The site on this bacterial DUF2190 family protein poses a mixed chemical problem. Hydrophobic side chains on its strands lie beside loops that offer acidic groups and bare backbone, so a binder must cover the greasy surface while giving partners to the polar groups it shields from water. The binder here is a nanobody (VHH). All structures and binding outcomes described below come from computational prediction rather than measurement.

Target sequence: MAYEYDGDVIQYTPATGVAAGEAVVVGSIVGVASRPIAANELGNLNVEGIFSITAPAGVIAQGSKVYLYQGQAVTGSTGTAMGFAAKAKASGDATVSVLLVPGA

Starting nanobody: QVQLVESGGGLVRTGGSLRLSCAASGSTSGIVITKWYRQAPGLQREWIATIYISGYTRYASSVEGRFTGSRENEETVYLYLNNLEPEDTAVYYCEVFDVLQDTNYWGQGTQVTVSS

Folding the sequences together gives this model.
């Protein structure tokens, strides 16, 4: 069997459609869809890797722990822990690069 | 810089157990992901387990239920190998990803040999 995955994805069947790049809470972890997933169809979520996630205004230092709350990567402990800022985010940046770390 | 040293490999009979250790030293505060791989002679390196800084773990289907990863602290993780079979014979490597250095590091490997 050829190598297809290294354990960095999970399968997911959403009740409503999931956009490409959208972060989704599954139990206690956060996954990111690389491609759109139609409602009620089986798709894949990445649970590892670096993804650009919408974030509110404000600075986030590299290595800061981030949580997914209402579709945005935020600091503080509200929401579901999703990982760490892979780069510093400037106050005016609309997104932050997030290294996904399940259960972070 | 991070240096990784795997240890705990050796010769064991079928059905036996080993505990592998991956010890990091140097500037280790950014290590957030540790992975275990193995490579048997003539085969491609195979991912077998991931241990996150959170303690969350994932396993390849070939080892799930038999191998258990755990984090001792920020610098050291273990991989418990149980119910070993001859097919588990390989060099076992650990790899870490450091989010502050934006890079990964590899150890040199530890040999596991499972005899009939």
């Amino acid at each position: 069997m050829a190598y297809e995955y290294d354990g960095d994805v999970i399968q997911y069947t959403p009740a409503t459609g999931v956009a490409a790049g959208e972060a989704v809470v599954v139990g206690s972890i956060v996954g990111v869809a690389s491609r759109p997933i139609a409602a009620n169809e089986l798709g894949n979520l990445n649970v590892e890797g670096i993804f650009s996630i919408t974030a509110p205004a404000g600075v986030i230092a590299q290595g800061s722990k981030v949580y997914l709350y209402q579709g945005q990567a935020v600091t503080g402990s509200t929401g579901t822990a999703m990982g760490f800022a892979a780069k510093a985010k400037a106050s005016g940046d609309a997104t932050v690069s997030v290294l996904l770390v399940p259960g972070a | 810089q991070v240096q990784l040293v795997e240890s705990g490999g050796g010769l064991v009979r079928t059905g036996g157990s080993l505990r592998l250790s991956c010890a990091a030293s140097g500037s280790t505060s950014g290590i957030v992901i540790t992975k275990w791989y193995r490579q048997a002679p003539g085969l491609q390196r195979e991912w077998i387990a991931t241990i996150y800084i959170s303690g969350y773990t994932r396993y390849a289907s070939s080892v799930e239920g038999r191998f258990t990863g755990s984090r001792e602290n920020e610098e050291t993780v273990y991989l418990y190998l149980n119910n070993l079979e001859p097919e588990d014979t390989a060099v076992y490597y650990c790899e870490v990803f450091d989010v502050l250095q934006d890079t990964n590091y590899w150890g040199q490997g530890t040999q596991v040999t499972v005899s009939s």

Residues are numbered sequentially along each chain, not by an antibody scheme, and every replacement is in the binder. In the starting design, which is the first running best, CDR1 places V32 against target F84 and I33 against target E48, L99 and V101, while K35 forms a salt bridge with target E48. CDR2 contributes Y52, I53, S54, Y56 and R58. In CDR3, F97 and V99 rest on target L99, and the backbones of V99 and L100 hydrogen-bond to target Q62. Framework residue W47 covers target D6 and G7.

## Trial 1: R58K

R58K, in CDR2, is strongly disfavored by the calculation. The arginine hydrogen-bonds to the backbone of target G7 and V9, whereas the lysine variant has no reliable placement on the target. Both residues are positive, so the difference probably lies in arginine's broad guanidinium group, which can bridge backbone carbonyls more readily than a single amine. The starting design stays.

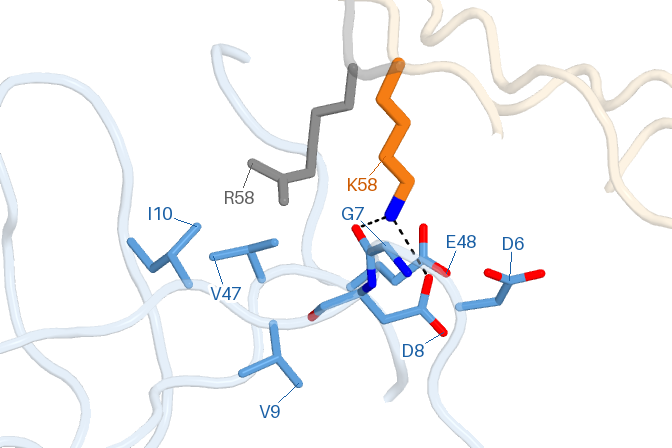
R58K, with the old side chain in gray, the new one in orange and target residues, including G7, V9 and E48, in blue. Dashes in these pictures mark polar contacts in a single prediction; the text goes by what most predictions agree on, which may be fewer bonds.

## Trial 2: S54M

The calculation strongly disfavors S54M, also in CDR2. Serine hydrogen-bonds to the backbone of target P102 and touches G103, near the target's C-terminus. With methionine, no dependable complex emerges. One possible reading is that a larger, wholly nonpolar side chain suits this edge of the site poorly.

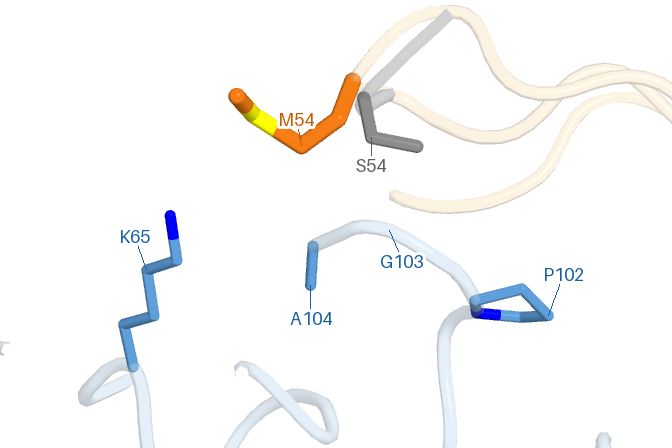
S54M, overlaid on the earlier design's pose, near target P102, G103 and A104.

## Trial 3: Y52W

Y52W in CDR2 is neither favored nor disfavored. Tyrosine lies against target E48, V101 and P102 and hydrogen-bonds to E48. Tryptophan keeps that packing but loses the hydrogen bond. Its larger ring may make up the difference in this design, but with no net gain the running best keeps tyrosine.

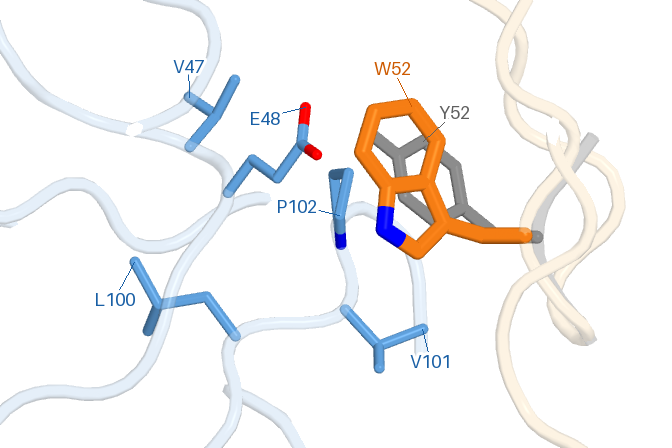
Y52W beside target E48, V101 and P102.

## Trial 4: I33V

The CDR1 replacement I33V is heavily disfavored. Isoleucine reaches target E48, L99 and V101, and the valine variant cannot be positioned with confidence. Valine keeps the branching and is only one carbon smaller, which suggests that isoleucine's full nonpolar reach matters here.

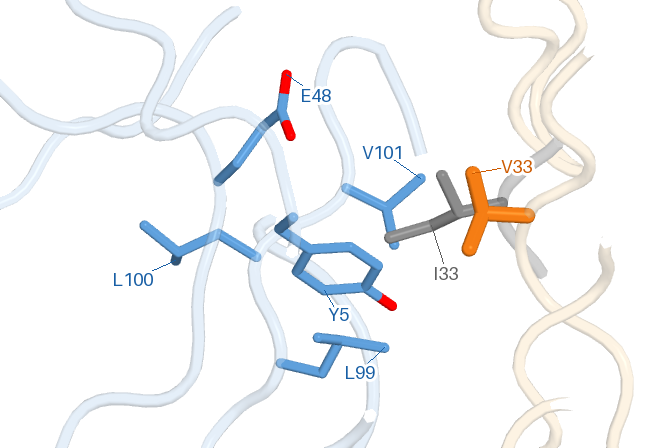
I33V with target E48, L99 and V101.

## Trial 5: I53L

With I53L in CDR2, the design is strongly disfavored. Isoleucine sits against the ring of target F84, while leucine leaves the binding geometry uncertain. The two are isomers with similar hydrophobicity, so the likely issue is shape: isoleucine branches next to the backbone, and leucine one carbon farther out.

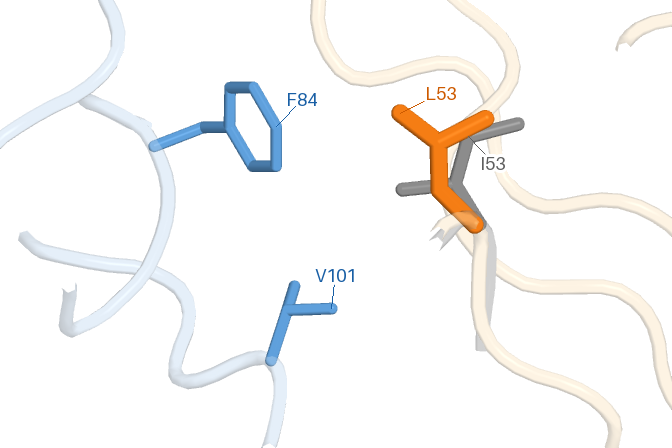
I53L next to target F84 and V101.

## Trial 6: S54I

S54I is disfavored by a wide margin. Serine's contacts with target P102 and G103 give way to a complex too uncertain to interpret. Branched isoleucine fares like flexible methionine, hinting that what they share, added bulk with no polar group, is the difficulty.

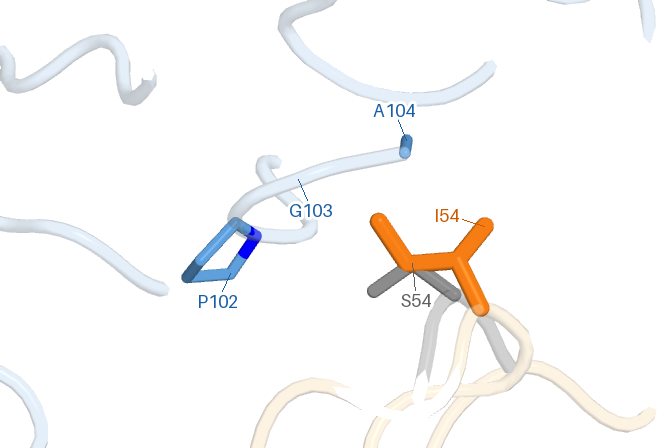
S54I, superimposed on the earlier design's pose, with target P102, G103 and A104.

## Trial 7: Y56M

The calculation favors Y56M in CDR2. Tyrosine rests on target P102; methionine keeps that contact and also reaches target I29. A flexible, nonpolar chain can plausibly settle between these hydrophobic residues more easily than a rigid ring. Y56M is carried forward as the running best.

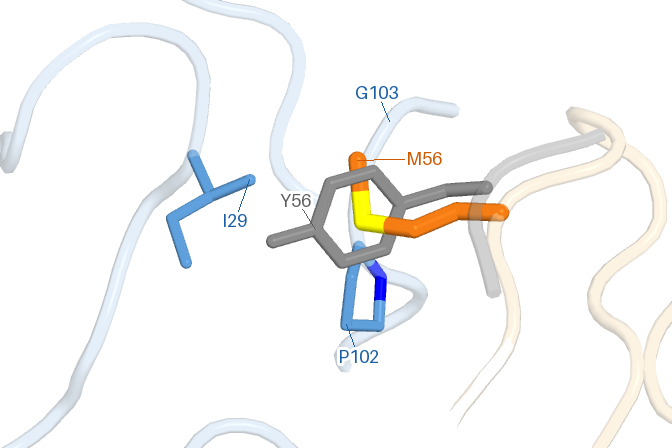
Y56M among target I29, P102 and G103.

## Trial 8: I53L

Made on the design carrying M56, I53L is disfavored. This time the complex can be interpreted: leucine touches target F84 just as isoleucine does, but binder I33 loses its contact with target L99. The altered branching may shift the neighboring packing, so keeping the same partner need not mean keeping the same fit. I53 stays.

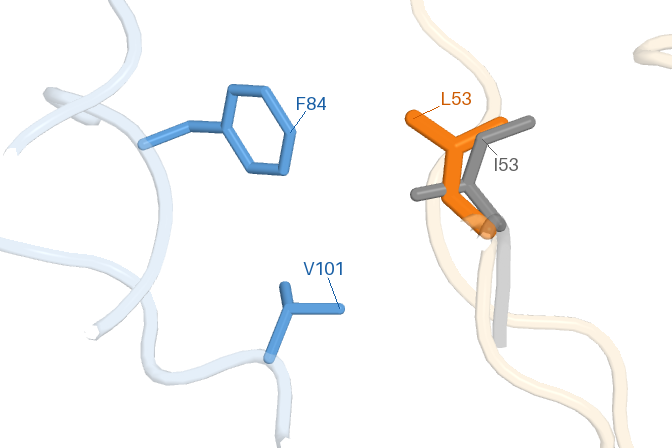
I53L in the M56 design, with target F84 and V101.

## Trial 9: R58I

R58I comes out disfavored against the running best. Arginine both lies against target G7 and hydrogen-bonds to the backbone of G7 and V9. Isoleucine retains only the packing on G7. Its side chain has no hydrogen-bond donor, and leaving the target backbone without that partner is the likely cost.

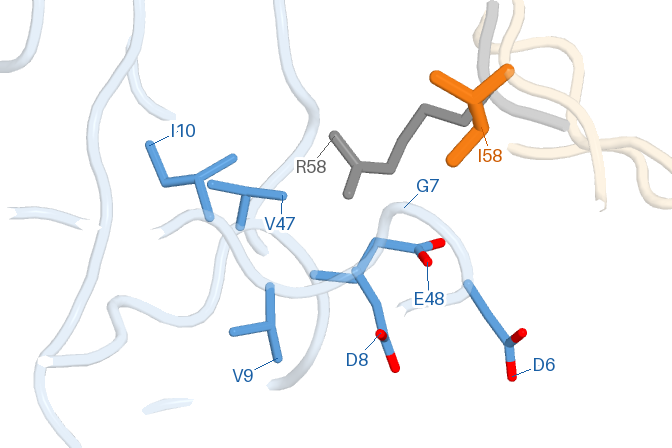
R58I alongside target G7, D8 and V9.

## Trial 10: R58K

The calculation disfavors R58K on the M56 design. Lysine keeps a hydrogen bond to the backbone of target G7 and gains a salt bridge with target E48, but gives up the bond to V9 and the packing on G7. Binder I33 also loses touch with target V101. The new charge pair, with a glutamate that binder K35 already serves, apparently does not repay these losses. R58 is retained.

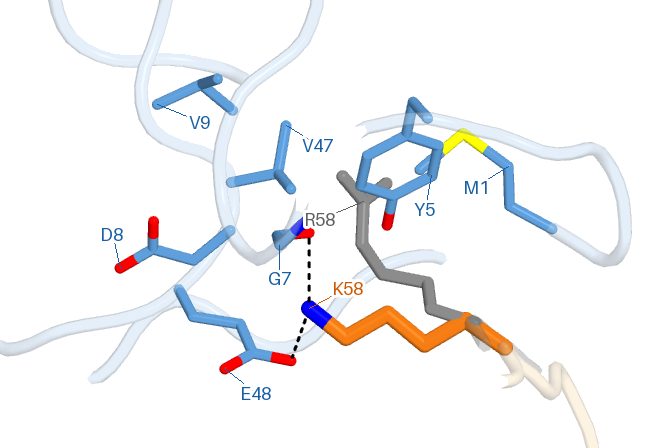
R58K in the M56 design, with target G7, V9 and E48.

## Trial 11: Y52N

Y52N is strongly disfavored. Tyrosine supplies a hydrogen bond to target E48 and a broad face against E48, V101 and P102; the asparagine variant yields no trustworthy arrangement. Asparagine can form hydrogen bonds, but it is probably too short and polar to stand in for the ring.

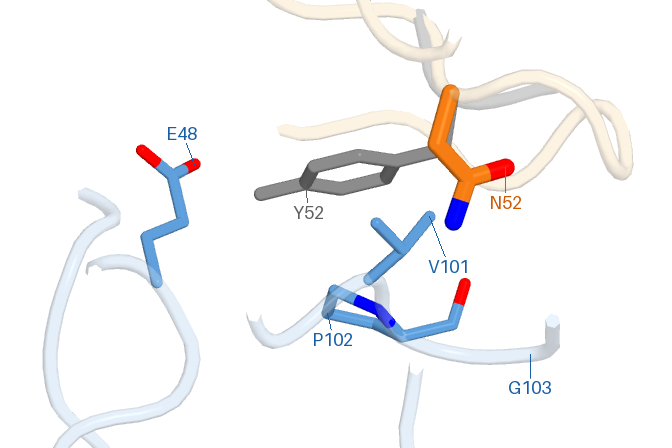
Y52N, placed on the earlier design's pose, near target E48, V101 and P102.

## Trial 12: S54K

S54K is favored by the calculation. Lysine gives up serine's hydrogen bond to the backbone of target P102, keeps the contact with G103 and extends to A104. Binder M56 also gains a contact with target G103. K54 joins M56 in the running best.

The serine hydrogen bond is therefore dispensable in this design. Lysine may suit the position because its carbon chain can pack while its charged tip stays hydrated, an option that methionine and isoleucine lack. Those two were tried before Y56M, however, so the comparison is imperfect.

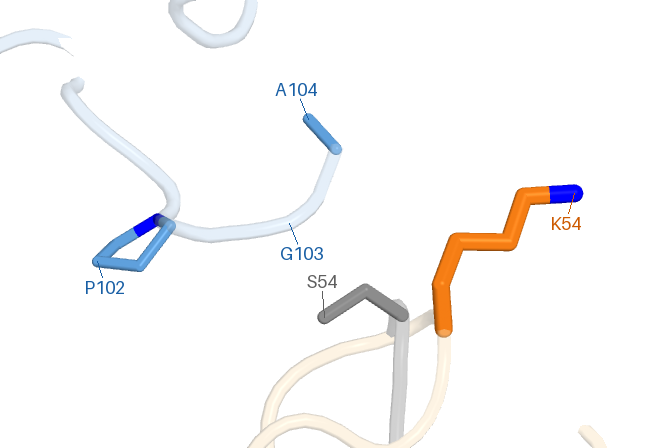
S54K beside target P102, G103 and A104.

## Trial 13: V99F

In CDR3, the calculation favors V99F. Valine in the running best touches target F84 and L99 and makes a backbone hydrogen bond to target Q62. Phenylalanine keeps the packing and adds target G63 and A86, while binder F97 gains target I50.

In exchange, binder positions 99 and 100 both lose their backbone bonds to target Q62, and binder I33 parts from target L99. Broader coverage of the hydrophobic strand surface seems to outweigh these losses. F99 is carried forward with K54 and M56.

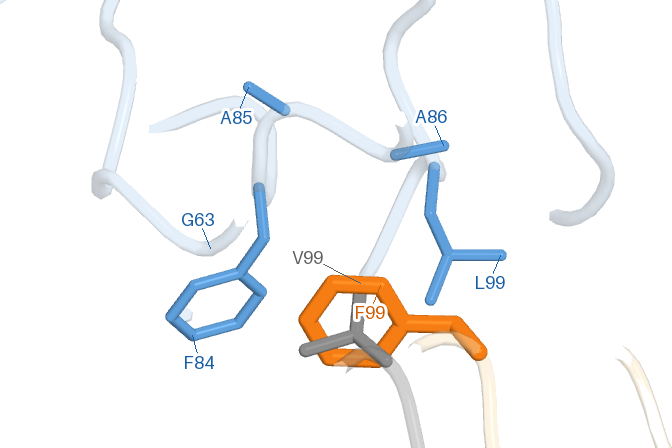
V99F with target G63, F84, A86 and L99.

## Trial 14: Y52H

Y52H proves heavily disfavored. Where tyrosine spans target E48, V101 and P102, histidine gives no convincing placement of the binder. Although aromatic and able to hydrogen-bond, its smaller, more polar ring may be unable to reach the glutamate while covering the nonpolar pair.

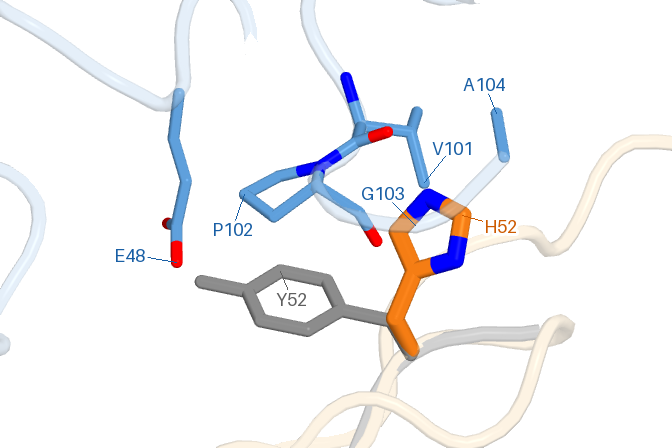
Y52H, overlaid on the earlier design's pose, with target E48, V101 and P102.

## Trial 15: S29A

The calculation is essentially indifferent to S29A in CDR1. Neither serine nor alanine makes a lasting contact with the target, which fits a position outside the interface. The running best keeps serine.

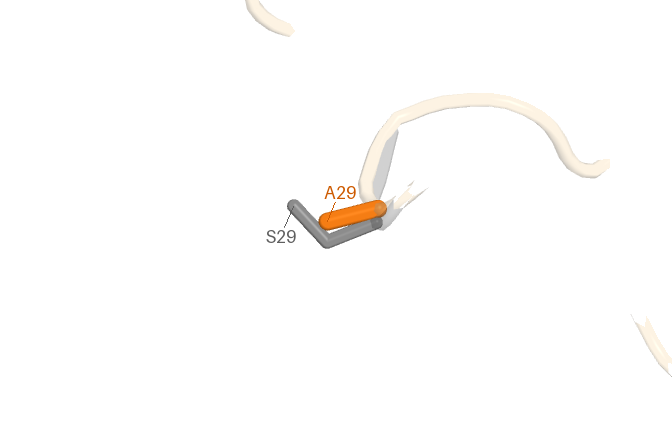
S29A, with no target residue near enough to be drawn.

## Trial 16: T50Y

T50Y, in CDR2, is strongly disfavored. Threonine only grazes target E48, and the tyrosine variant has no well-defined binding geometry. A light contact need not imply spare room: a large ring here might crowd the region where binder K35 and Y52 meet that glutamate.

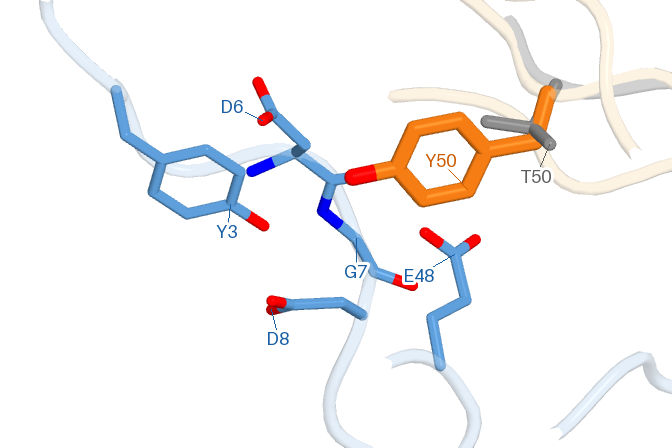
T50Y, superimposed on the earlier design's pose, near target D6, G7, D8 and E48.

## Trial 17: I33E

The calculation disfavors I33E by a large margin. Isoleucine now lies against target E48 and V101, and no reliable complex is found with glutamate in its place. The replacement would put a negative charge beside both another carboxylate and a hydrophobic side chain. Together with I33V, this suggests that the position needs nonpolar character as well as sufficient length.

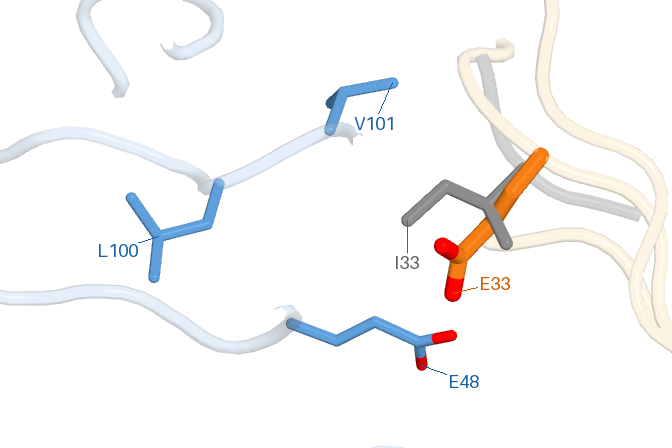
I33E, placed on the earlier design's pose, beside target E48, L100 and V101.

## Trial 18: Y52S

Y52S is sharply disfavored. The variant's position on the target is uncertain, so its contacts cannot be compared with tyrosine's. Serine retains a hydroxyl, but without the ring it presumably neither carries that group out to target E48 nor covers target V101 and P102.

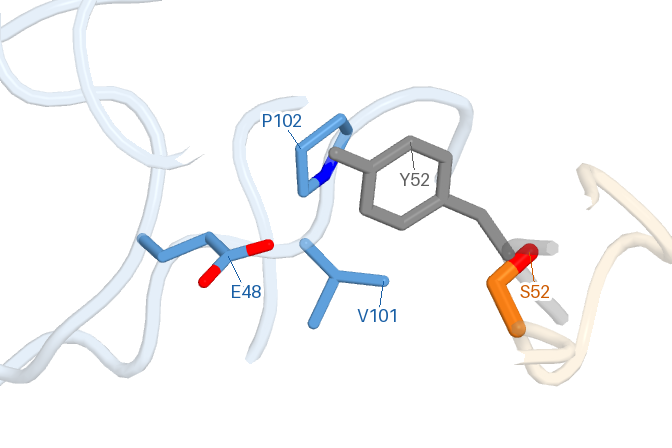
Y52S with target E48, V101 and P102.

## Trial 19: Y52W

On the design carrying K54, M56 and F99, Y52W is strongly disfavored. Tryptophan still touches target V101 and P102 but loses both the hydrogen bond and the packing with target E48. Binder I33 also loses target V101, and binder M56 loses target G103.

The same replacement is neutral in trial 3, where it keeps its packing on target E48. The remodeled interface may be less able to accommodate the larger ring, a reminder that an outcome belongs to the sequence in which it is tested. Y52 stays.

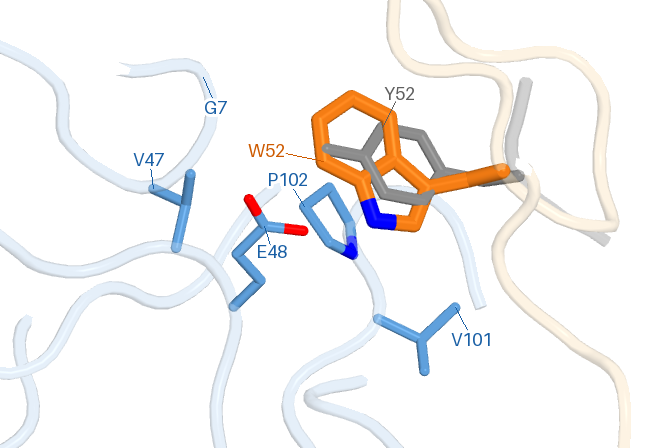
Y52W in the design carrying K54, M56 and F99, with target E48, V101 and P102.

## The final design

The overall best is the design from trial 13, which combines S54K, Y56M and V99F. The calculation strongly favors it over the start, and its interface is predicted with confidence.

Final sequence: QVQLVESGGGLVRTGGSLRLSCAASGSTSGIVITKWYRQAPGLQREWIATIYIKGMTRYASSVEGRFTGSRENEETVYLYLNNLEPEDTAVYYCEVFDFLQDTNYWGQGTQVTVSS

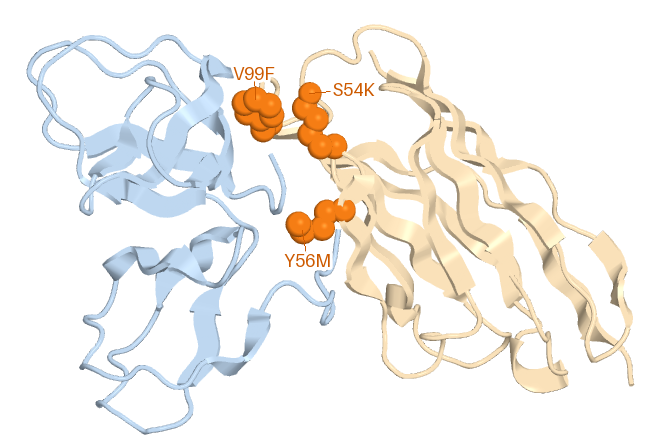
The whole final complex, with the target in pale blue, the binder in pale orange and the side chains introduced by S54K, Y56M and V99F as orange spheres.

## What this target wants

On the polar part of the site, the predictions favor arginine at binder position 58 to bridge the backbone of target G7 and V9, and tyrosine at 52 to bond with target E48 while covering V101 and P102. Binder K35 and W47 keep their contacts in this region too, although neither is tested by replacement.

On the hydrophobic part, the predictions favor isoleucine at binder positions 33 and 53, methionine at 56 against target I29 and P102, and phenylalanine at 99 over target G63, F84, A86 and L99. The untested binder residues V32, F97 and L100 add packing around them. At binder position 54, lysine is preferred, lying against target A104.

The changes to avoid, by these predictions, are shortening binder I33 or making it acidic, moving the branch of I53, putting a large ring at 50, placing purely nonpolar bulk at 54, and exchanging Y52 or R58 even for close chemical relatives. What they favor is wider packing around those conserved contacts, even at the price of some hydrogen bonds elsewhere.